# Side-chain swaps in a minibinder against a MarR family regulator

The target is a DNA-binding MarR family transcriptional regulator from Streptosporangiales.

Target sequence: METRWLDDDEQRTWRAYLWTTRLLGDALDRQLQHDAGMPYTYYMILATLSEVPDRRMSMTDLAAQVYSSLSRLSHAVARLEERGWVRRSPHPDNRRVTMAELTGDGFAALAQAAPAHVEEVRRRLFDPLTGEQVAQLHGILRALWKGLDPEPGGAYPGVFGPEA

Starting binder, 73 residues: GLSPAERRLYERMKRKYASQIEDAAELIRKAREAGDEEAVQIFKNFFRHMSRYLTGNARVAQALLEELERLAQ

Predicted complex (target, then binder):
Amino acid sequence: METRWLDDDEQRTWRAYLWTTRLLGDALDRQLQHDAGMPYTYYMILATLSEVPDRRMSMTDLAAQVYSSLSRLSHAVARLEERGWVRRSPHPDNRRVTMAELTGDGFAALAQAAPAHVEEVRRRLFDPLTGEQVAQLHGILRALWKGLDPEPGGAYPGVFGPEA
Amino acid sequence: GLSPAERRLYERMKRKYASQIEDAAELIRKAREAGDEEAVQIFKNFFRHMSRYLTGNARVAQALLEELERLAQ
Repeated sequence: METRWLDDDEQRTWRAYLWTTRLLGDALDRQLQHDAGMPYTYYMILATLSEVPDRRMSMTDLAAQVYSSLSRLSHAVARLEERGWVRRSPHPDNRRVTMAELTGDGFAALAQAAPAHVEEVRRRLFDPLTGEQVAQLHGILRALWKGLDPEPGGAYPGVFGPEA
Repeated sequence: GLSPAERRLYERMKRKYASQIEDAAELIRKAREAGDEEAVQIFKNFFRHMSRYLTGNARVAQALLEELERLAQ
């Protein structure tokens, strides 16, 4: 059995992708810590909860949505509870399921942090690109996501936004 | 005014996201009581942006903002 080694162009592209996504993630995390006093992971948890009906979802679903292990999510949610931004409670129909809910203070923290964060996303990701490149990037990411989706046929993730 | 389809979407979204509307209204009321007009605008603008994202319809999002302003009196 022979390995299907990457060719030179594929190798360069793979390394460029890995390095660039790491640099982008680091820049966004530094901005949020500097401007809002929270790491990127906290911001994403608050944003995700703000977008679902009743501002709550199971810890398992939340971990999937924010691309975190349940262990790492539980640690982050504990910190968010200490700040009064999230609370946990058992699911009303299944007490073995833990729900995470955004509080009013958590909504306020998110709303306060969002303007500067949106400006950083624009600066780091969109300003360097043409409109054509943004459309190409969206198509590339959609193709990659389809092959990586842990729940094929599941709900379209909010990261791609509404279909409209 | 909203078309009949837009009115149906508005009513559905108002019901579905009632908690978010109440949260925003309470934050705006408290900011007004404190005289913090900058915070009022921050909360209103965030709510408008979120509503446009969730509804996919600018006219319905504007109607939800008007309801928010009524509740935040």

All structures and binding effects described here are computed rather than measured.

## The site

In the starting model, binder residues Leu27, Ile42, Phe43, Phe46 and Met50 cover a largely nonpolar stretch of target helix, from Phe107 to Ala114. Beside it lies a more polar target segment, Ser50 to Arg55. There, the binder's Gln20 hydrogen-bonds to the backbone, its Asp23 forms a salt bridge with target Arg55, and its Tyr53 and Leu54 rest against target Glu51.

Every swap is made in the binder, on the running best, which at first is the starting design.

## Gly56 to Ser

Predicted target engagement with Gly56 to Ser is comparable to the running best. This loop glycine has no lasting target contact. In the variant, binder Ser56 and Leu54 form backbone hydrogen bonds with target Glu163, binder Lys16 pairs with the same glutamate, and binder Leu9 meets target Ala164. These contacts may add little because the end of the target chain is probably mobile. Gly56 stays.

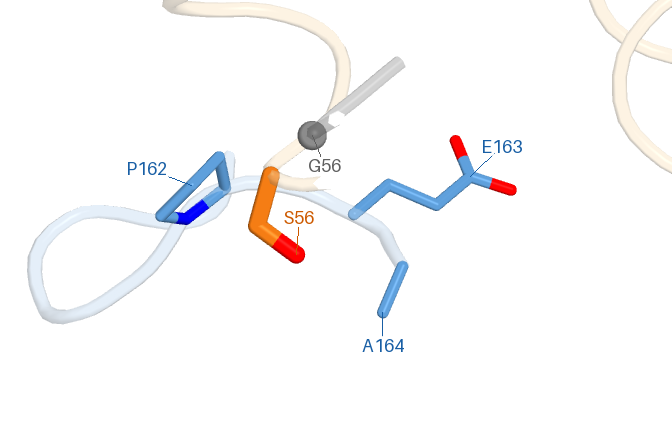
Gly56 to Ser, with the old residue in gray, the new in orange, and target Pro162, Glu163 and Ala164 in blue. These views use one predicted model apiece and draw its polar contacts as dashes; the discussion ignores those that don't recur across predictions.

## Leu54 to Glu

With Leu54 to Glu in place, the binder is predicted to underperform the running best. The leucine, in helix 2, lies against target Glu51, while the variant cannot be placed reliably. Losing a nonpolar contact and putting one negative charge beside another is a plausible cause, and the swap is dropped.

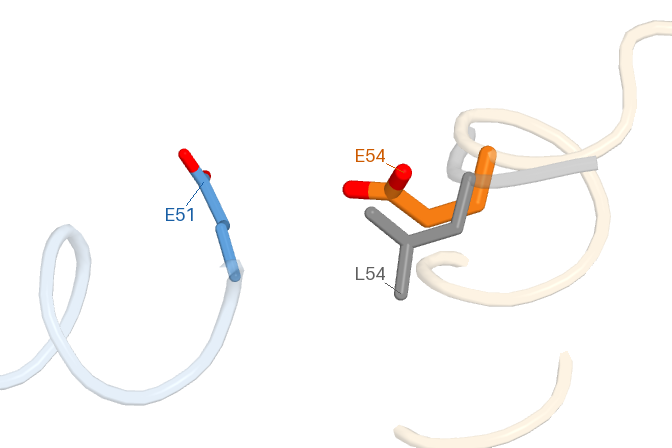
Leu54 to Glu beside target Glu51.

## Phe43 to Met and Phe46 to Ser

Calculations indicate that Phe43 to Met with Phe46 to Ser strongly disfavors complex formation. From helix 2, Phe43 covers target Ala108 and Ala111, and Phe46 fits among target Phe107, Leu110, Ala111 and Ala114. No dependable binding arrangement emerges without the rings. Lost nonpolar packing is the likely reason, though neither swap can be blamed alone. Both are discarded.

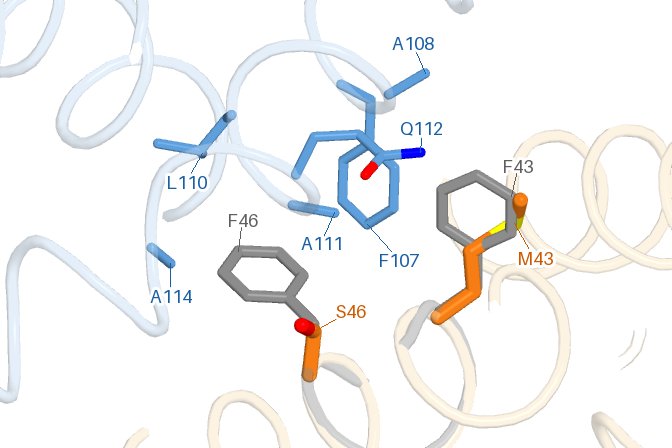
Phe43 to Met and Phe46 to Ser, laid onto the earlier design's pose, with target Phe107, Ala108, Leu110, Ala111, Gln112 and Ala114.

## Phe46 to Met and Leu54 to Phe

The model says that Phe46 to Met with Leu54 to Phe greatly weakens the interface. The binder's position becomes uncertain even though both side chains remain hydrophobic. Methionine may not replace a flat ring beside target Phe107, or the new phenylalanine may crowd target Glu51. Neither is kept.

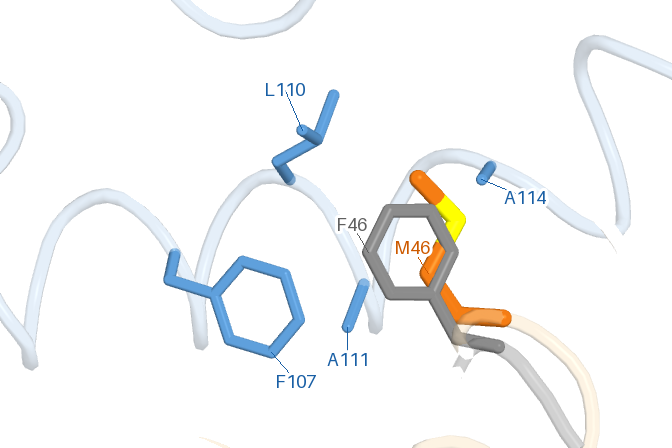
Phe46 to Met among target Phe107, Leu110, Ala111 and Ala114.

## Met13 to Thr

Against the running best, Met13 to Thr is computed to be about equivalent. Neither side chain makes a lasting target contact from this spot in helix 1, which probably explains the indifference. Met13 stays.

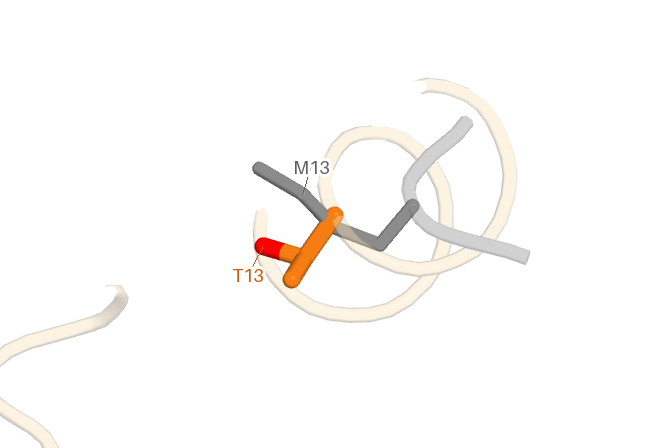
Met13 to Thr, with no target residue near enough to draw.

## Phe46 to Gln and Leu54 to Asn

Phe46 to Gln with Leu54 to Asn sharply reduces predicted target engagement. Polar amides replace the ring beside target Phe107 and the leucine beside target Glu51, and the model finds no convincing complex. Amides are costly to bury without hydrogen-bond partners, which may explain the loss. Both swaps are dropped.

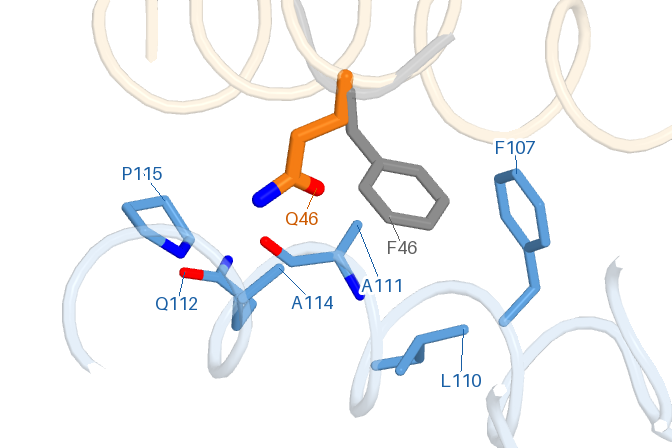
Phe46 to Gln, laid onto the earlier design's pose, with target Phe107, Leu110, Ala111 and Ala114.

## Lys16 to Ser

With Lys16 to Ser in place, the binder is predicted to outbind the running best. Both side chains touch target Pro53 from helix 1, but the serine variant adds a backbone-to-backbone hydrogen bond with target Asp54, and binder Tyr17 settles against target Glu51. A shorter side chain may let the helix approach the target loop more closely in this setting. This variant becomes the running best.

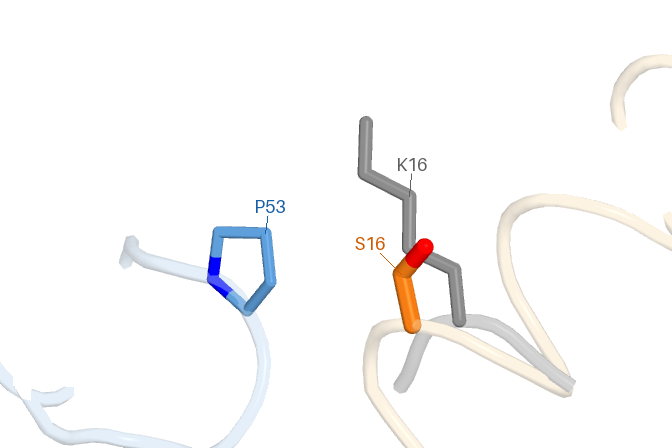
Lys16 to Ser beside target Pro53.

## Ser16 to Lys and Glu37 to Asp

Calculations indicate that Ser16 to Lys with Glu37 to Asp disfavors complex formation. Lysine still touches target Pro53, but the backbone bond to target Asp54 disappears. Binder Tyr17 also leaves target Glu51, and binder Gln20 leaves target Phe107. Position 37, in helix 2, has no persistent target contact either way, so undoing the previous swap is the likelier cause. Ser16 and Glu37 stay.

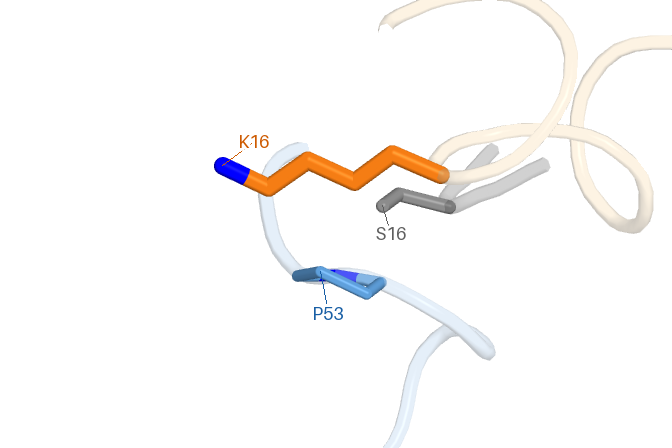
Ser16 to Lys beside target Pro53.

## Ser16 to Glu and Ala24 to Tyr

The model says that Ser16 to Glu with Ala24 to Tyr severely weakens the interface. The variant has no well-defined placement. Glutamate may be repelled by target Asp54, and tyrosine may be too large for the spot in helix 1 where Ala24 meets target Phe107. Their effects cannot be separated, and neither is kept.

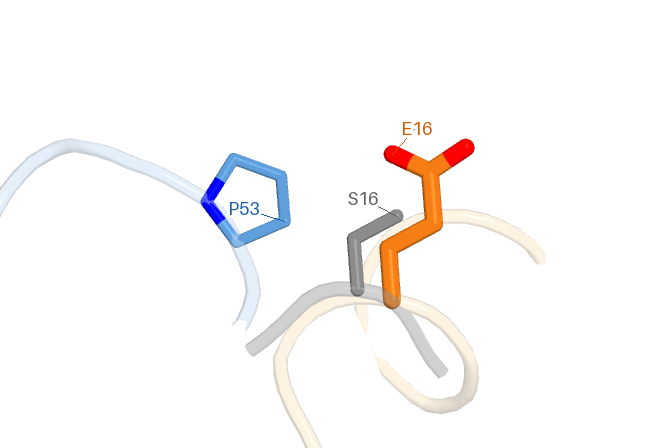
Ser16 to Glu beside target Pro53.

## Asp23 to Val

Against the running best, Asp23 to Val is computed to be far better. Valine gives up the salt bridge from helix 1 to target Arg55 but still lies against that arginine and target Phe107. Binder Ser19 now hydrogen-bonds to the arginine, while binder Ser16 loses its hold on target Pro53 and Asp54, and binder Tyr17 its packing against target Glu51.

A salt bridge does not always repay the cost of stripping water from a charge, and beside an aromatic ring a nonpolar side chain probably fits better. Val23 is carried forward.

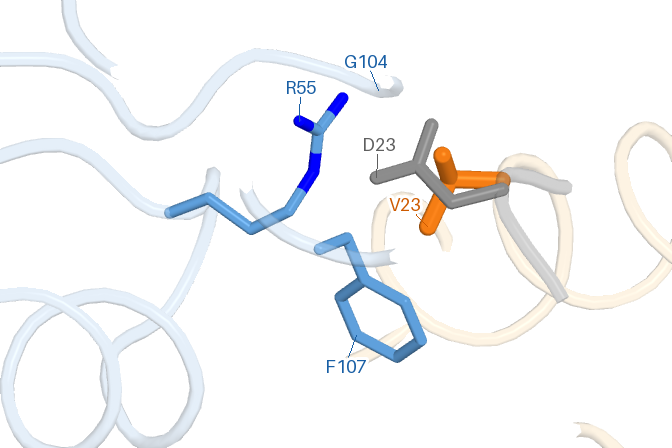
Asp23 to Val among target Arg55, Gly104 and Phe107.

## Gln20 to His

Gln20 to His reduces predicted target engagement. From helix 1, histidine keeps the hydrogen bonds to the backbone of target Ser50 and Val52 and the contact with Arg55, but trades target Phe107 for Pro53 and Asp54. Binder Ala24 picks up the Phe107 contact. These changes do not clearly explain the loss, though the rigid ring may bond with poorer geometry. Gln20 stays.

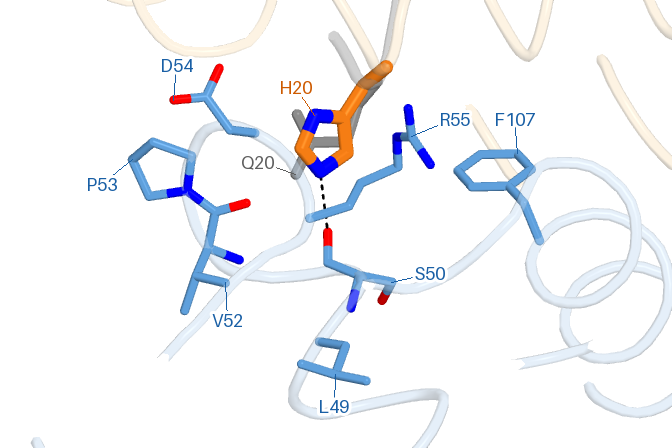
Gln20 to His with target Ser50, Val52, Pro53, Asp54, Arg55 and Phe107.

## Phe46 to Ile

With Phe46 to Ile in place, the binder is predicted to fall far below the running best. Removing this one ring from among target Phe107, Leu110, Ala111 and Ala114 is enough to leave the binding arrangement uncertain. Isoleucine is also hydrophobic, so the site probably needs the reach and flat shape of phenylalanine. The swap is discarded.

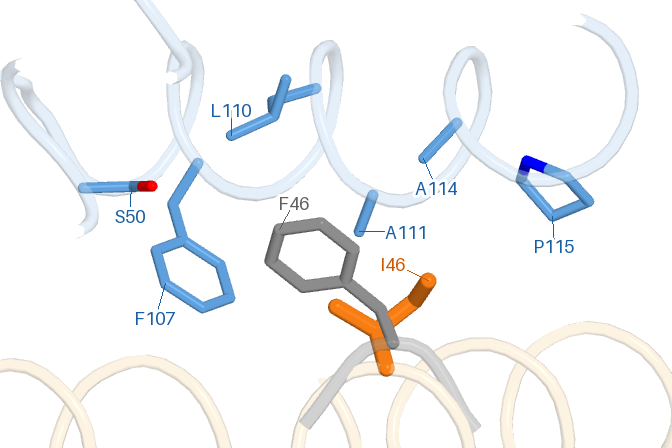
Phe46 to Ile among target Phe107, Leu110, Ala111 and Ala114.

## Ser16 to Lys and Phe43 to Tyr

Calculations indicate that Ser16 to Lys with Phe43 to Tyr favors complex formation. Tyrosine keeps the ring over target Ala108 and Ala111 and adds a hydrogen bond to target Gln112. Serine by now only grazes the target loop, whereas lysine rests on target Pro53. Binder Tyr17 loses a hydrogen bond to the backbone of target Glu51.

Either swap could supply the gain. Lysine may be acceptable here because serine's backbone bond was already lost when Val23 arrived. Both swaps join the running best.

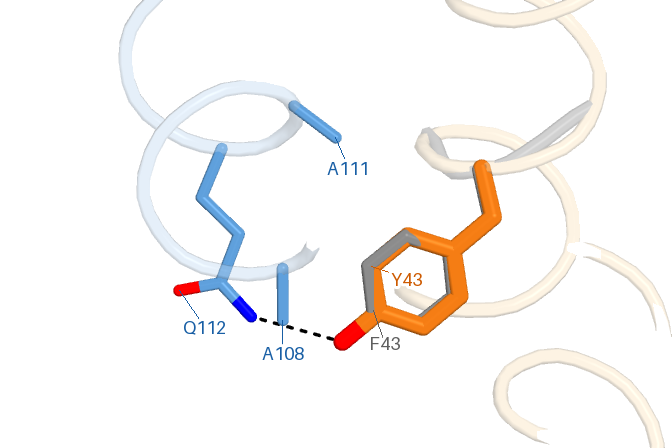
Phe43 to Tyr with target Ala108, Ala111 and Gln112.

## Tyr53 to Asn

The model says that Tyr53 to Asn leaves the interface about as strong. Tyrosine reaches from helix 2 to target Glu51, while the shorter asparagine makes no regular contact, suggesting that this packing contributes little. Tyr53 stays.

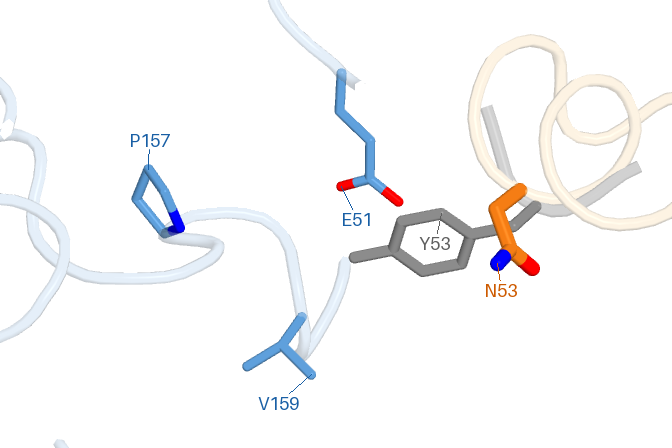
Tyr53 to Asn near target Glu51, Pro157 and Val159.

## Tyr53 to Leu

Against the running best, Tyr53 to Leu is computed to be roughly equivalent. Leucine only brushes target Glu51, where the ring made fuller contact. With polar and nonpolar replacements both tolerated, the position seems permissive. The running best is unchanged.

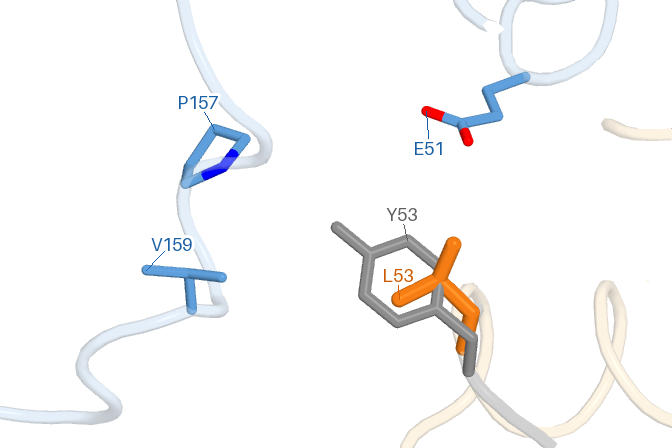
Tyr53 to Leu near target Glu51, Pro157 and Val159.

## Tyr17 to Phe

Predicted target engagement with Tyr17 to Phe is comparable to the running best. From helix 1, tyrosine skims target Glu51, Val52 and Pro53, while phenylalanine settles on Val52. The hydroxyl appears dispensable, but removing it brings no clear gain, so Tyr17 stays.

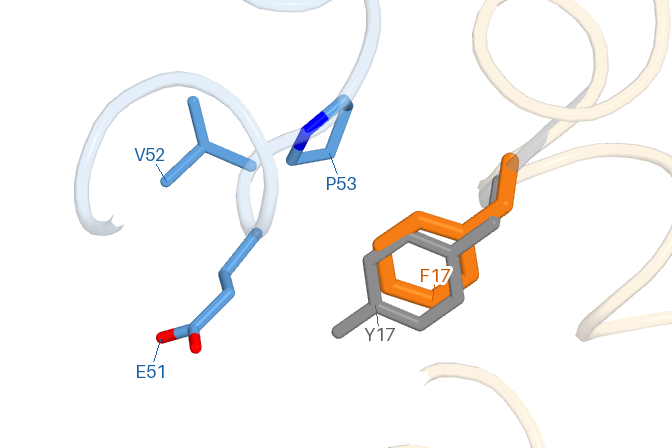
Tyr17 to Phe beside target Glu51, Val52 and Pro53.

## Gln20 to Arg and Leu27 to Phe

With Gln20 to Arg and Leu27 to Phe in place, the binder is predicted to underperform the running best by a wide margin. Arginine keeps the bond to the backbone of target Ser50, loses the one to Val52, and brings a positive charge against target Arg55. Further along helix 1, phenylalanine keeps target Ala108 but exchanges Phe107 for Gly104.

Elsewhere, binder Tyr17 gains contacts with target Glu51 and Pro53, but binder Met50 shifts from target Phe107 to Glu51, and binder Ser19 and Ile42 lose target Asp54 and Gln112, respectively. The larger side chains may together push the binder out of register. Neither is kept.

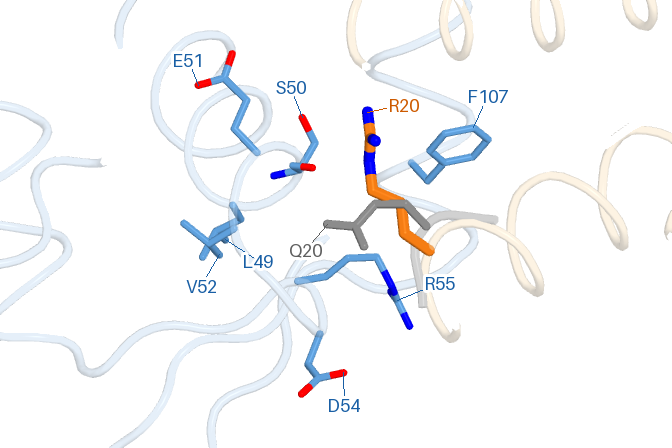
Gln20 to Arg with target Ser50, Val52, Arg55 and Phe107.

## Tyr10 to Phe

Calculations indicate that Tyr10 to Phe is about neutral toward complex formation. Neither ring consistently reaches the target from this part of helix 1, so the hydroxyl probably matters little. Tyr10 stays.

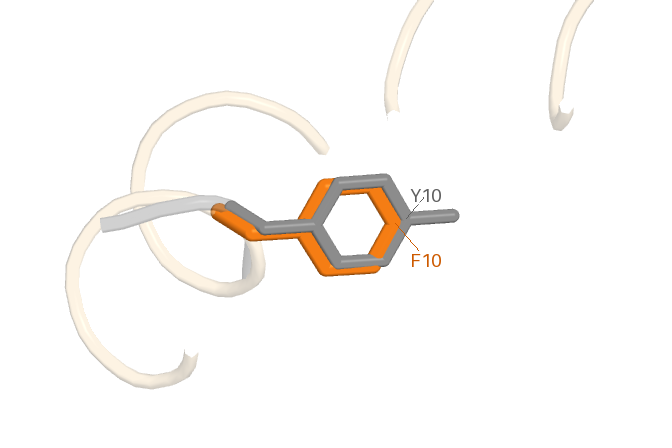
Tyr10 to Phe, with no target residue near enough to draw.

## The final design

Best sequence overall: GLSPAERRLYERMKRKYASQIEVAAELIRKAREAGDEEAVQIYKNFFRHMSRYLTGNARVAQALLEELERLAQ

It differs from the start by Asp23 to Val and Phe43 to Tyr, with position 16 back at lysine. Its predicted binding is far better than that of the starting design, and its interface is modelled with confidence.

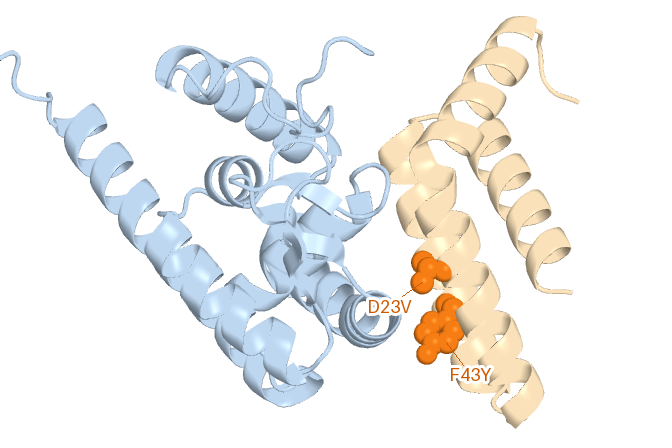
The final complex, with the target in pale blue, the binder in pale orange, and binder Val23 and Tyr43 as orange spheres.

## What this target wants from a binder

The predictions favor nonpolar cover over the target helix from Phe107 to Ala114. Binder Phe46 is central, supported by Ala24, Leu27, Ile42 and Met50. At position 23 they prefer a small hydrophobic side chain to a salt bridge. At 43 they are consistent with an aromatic ring, with tyrosine also reaching target Gln112. On the polar side, they favor binder Gln20 bonding to the target backbone and leucine at 54.

The preference at binder position 16 seems to depend on the surrounding sequence, while positions 10, 13, 17, 53 and 56 tolerate the swaps tried. The calculations argue against replacing Phe46 or Gln20 and against placing an acid at 54, beside target Glu51. Bulky rings at 24 and 27 also look unfavorable, though each was tried only alongside another swap.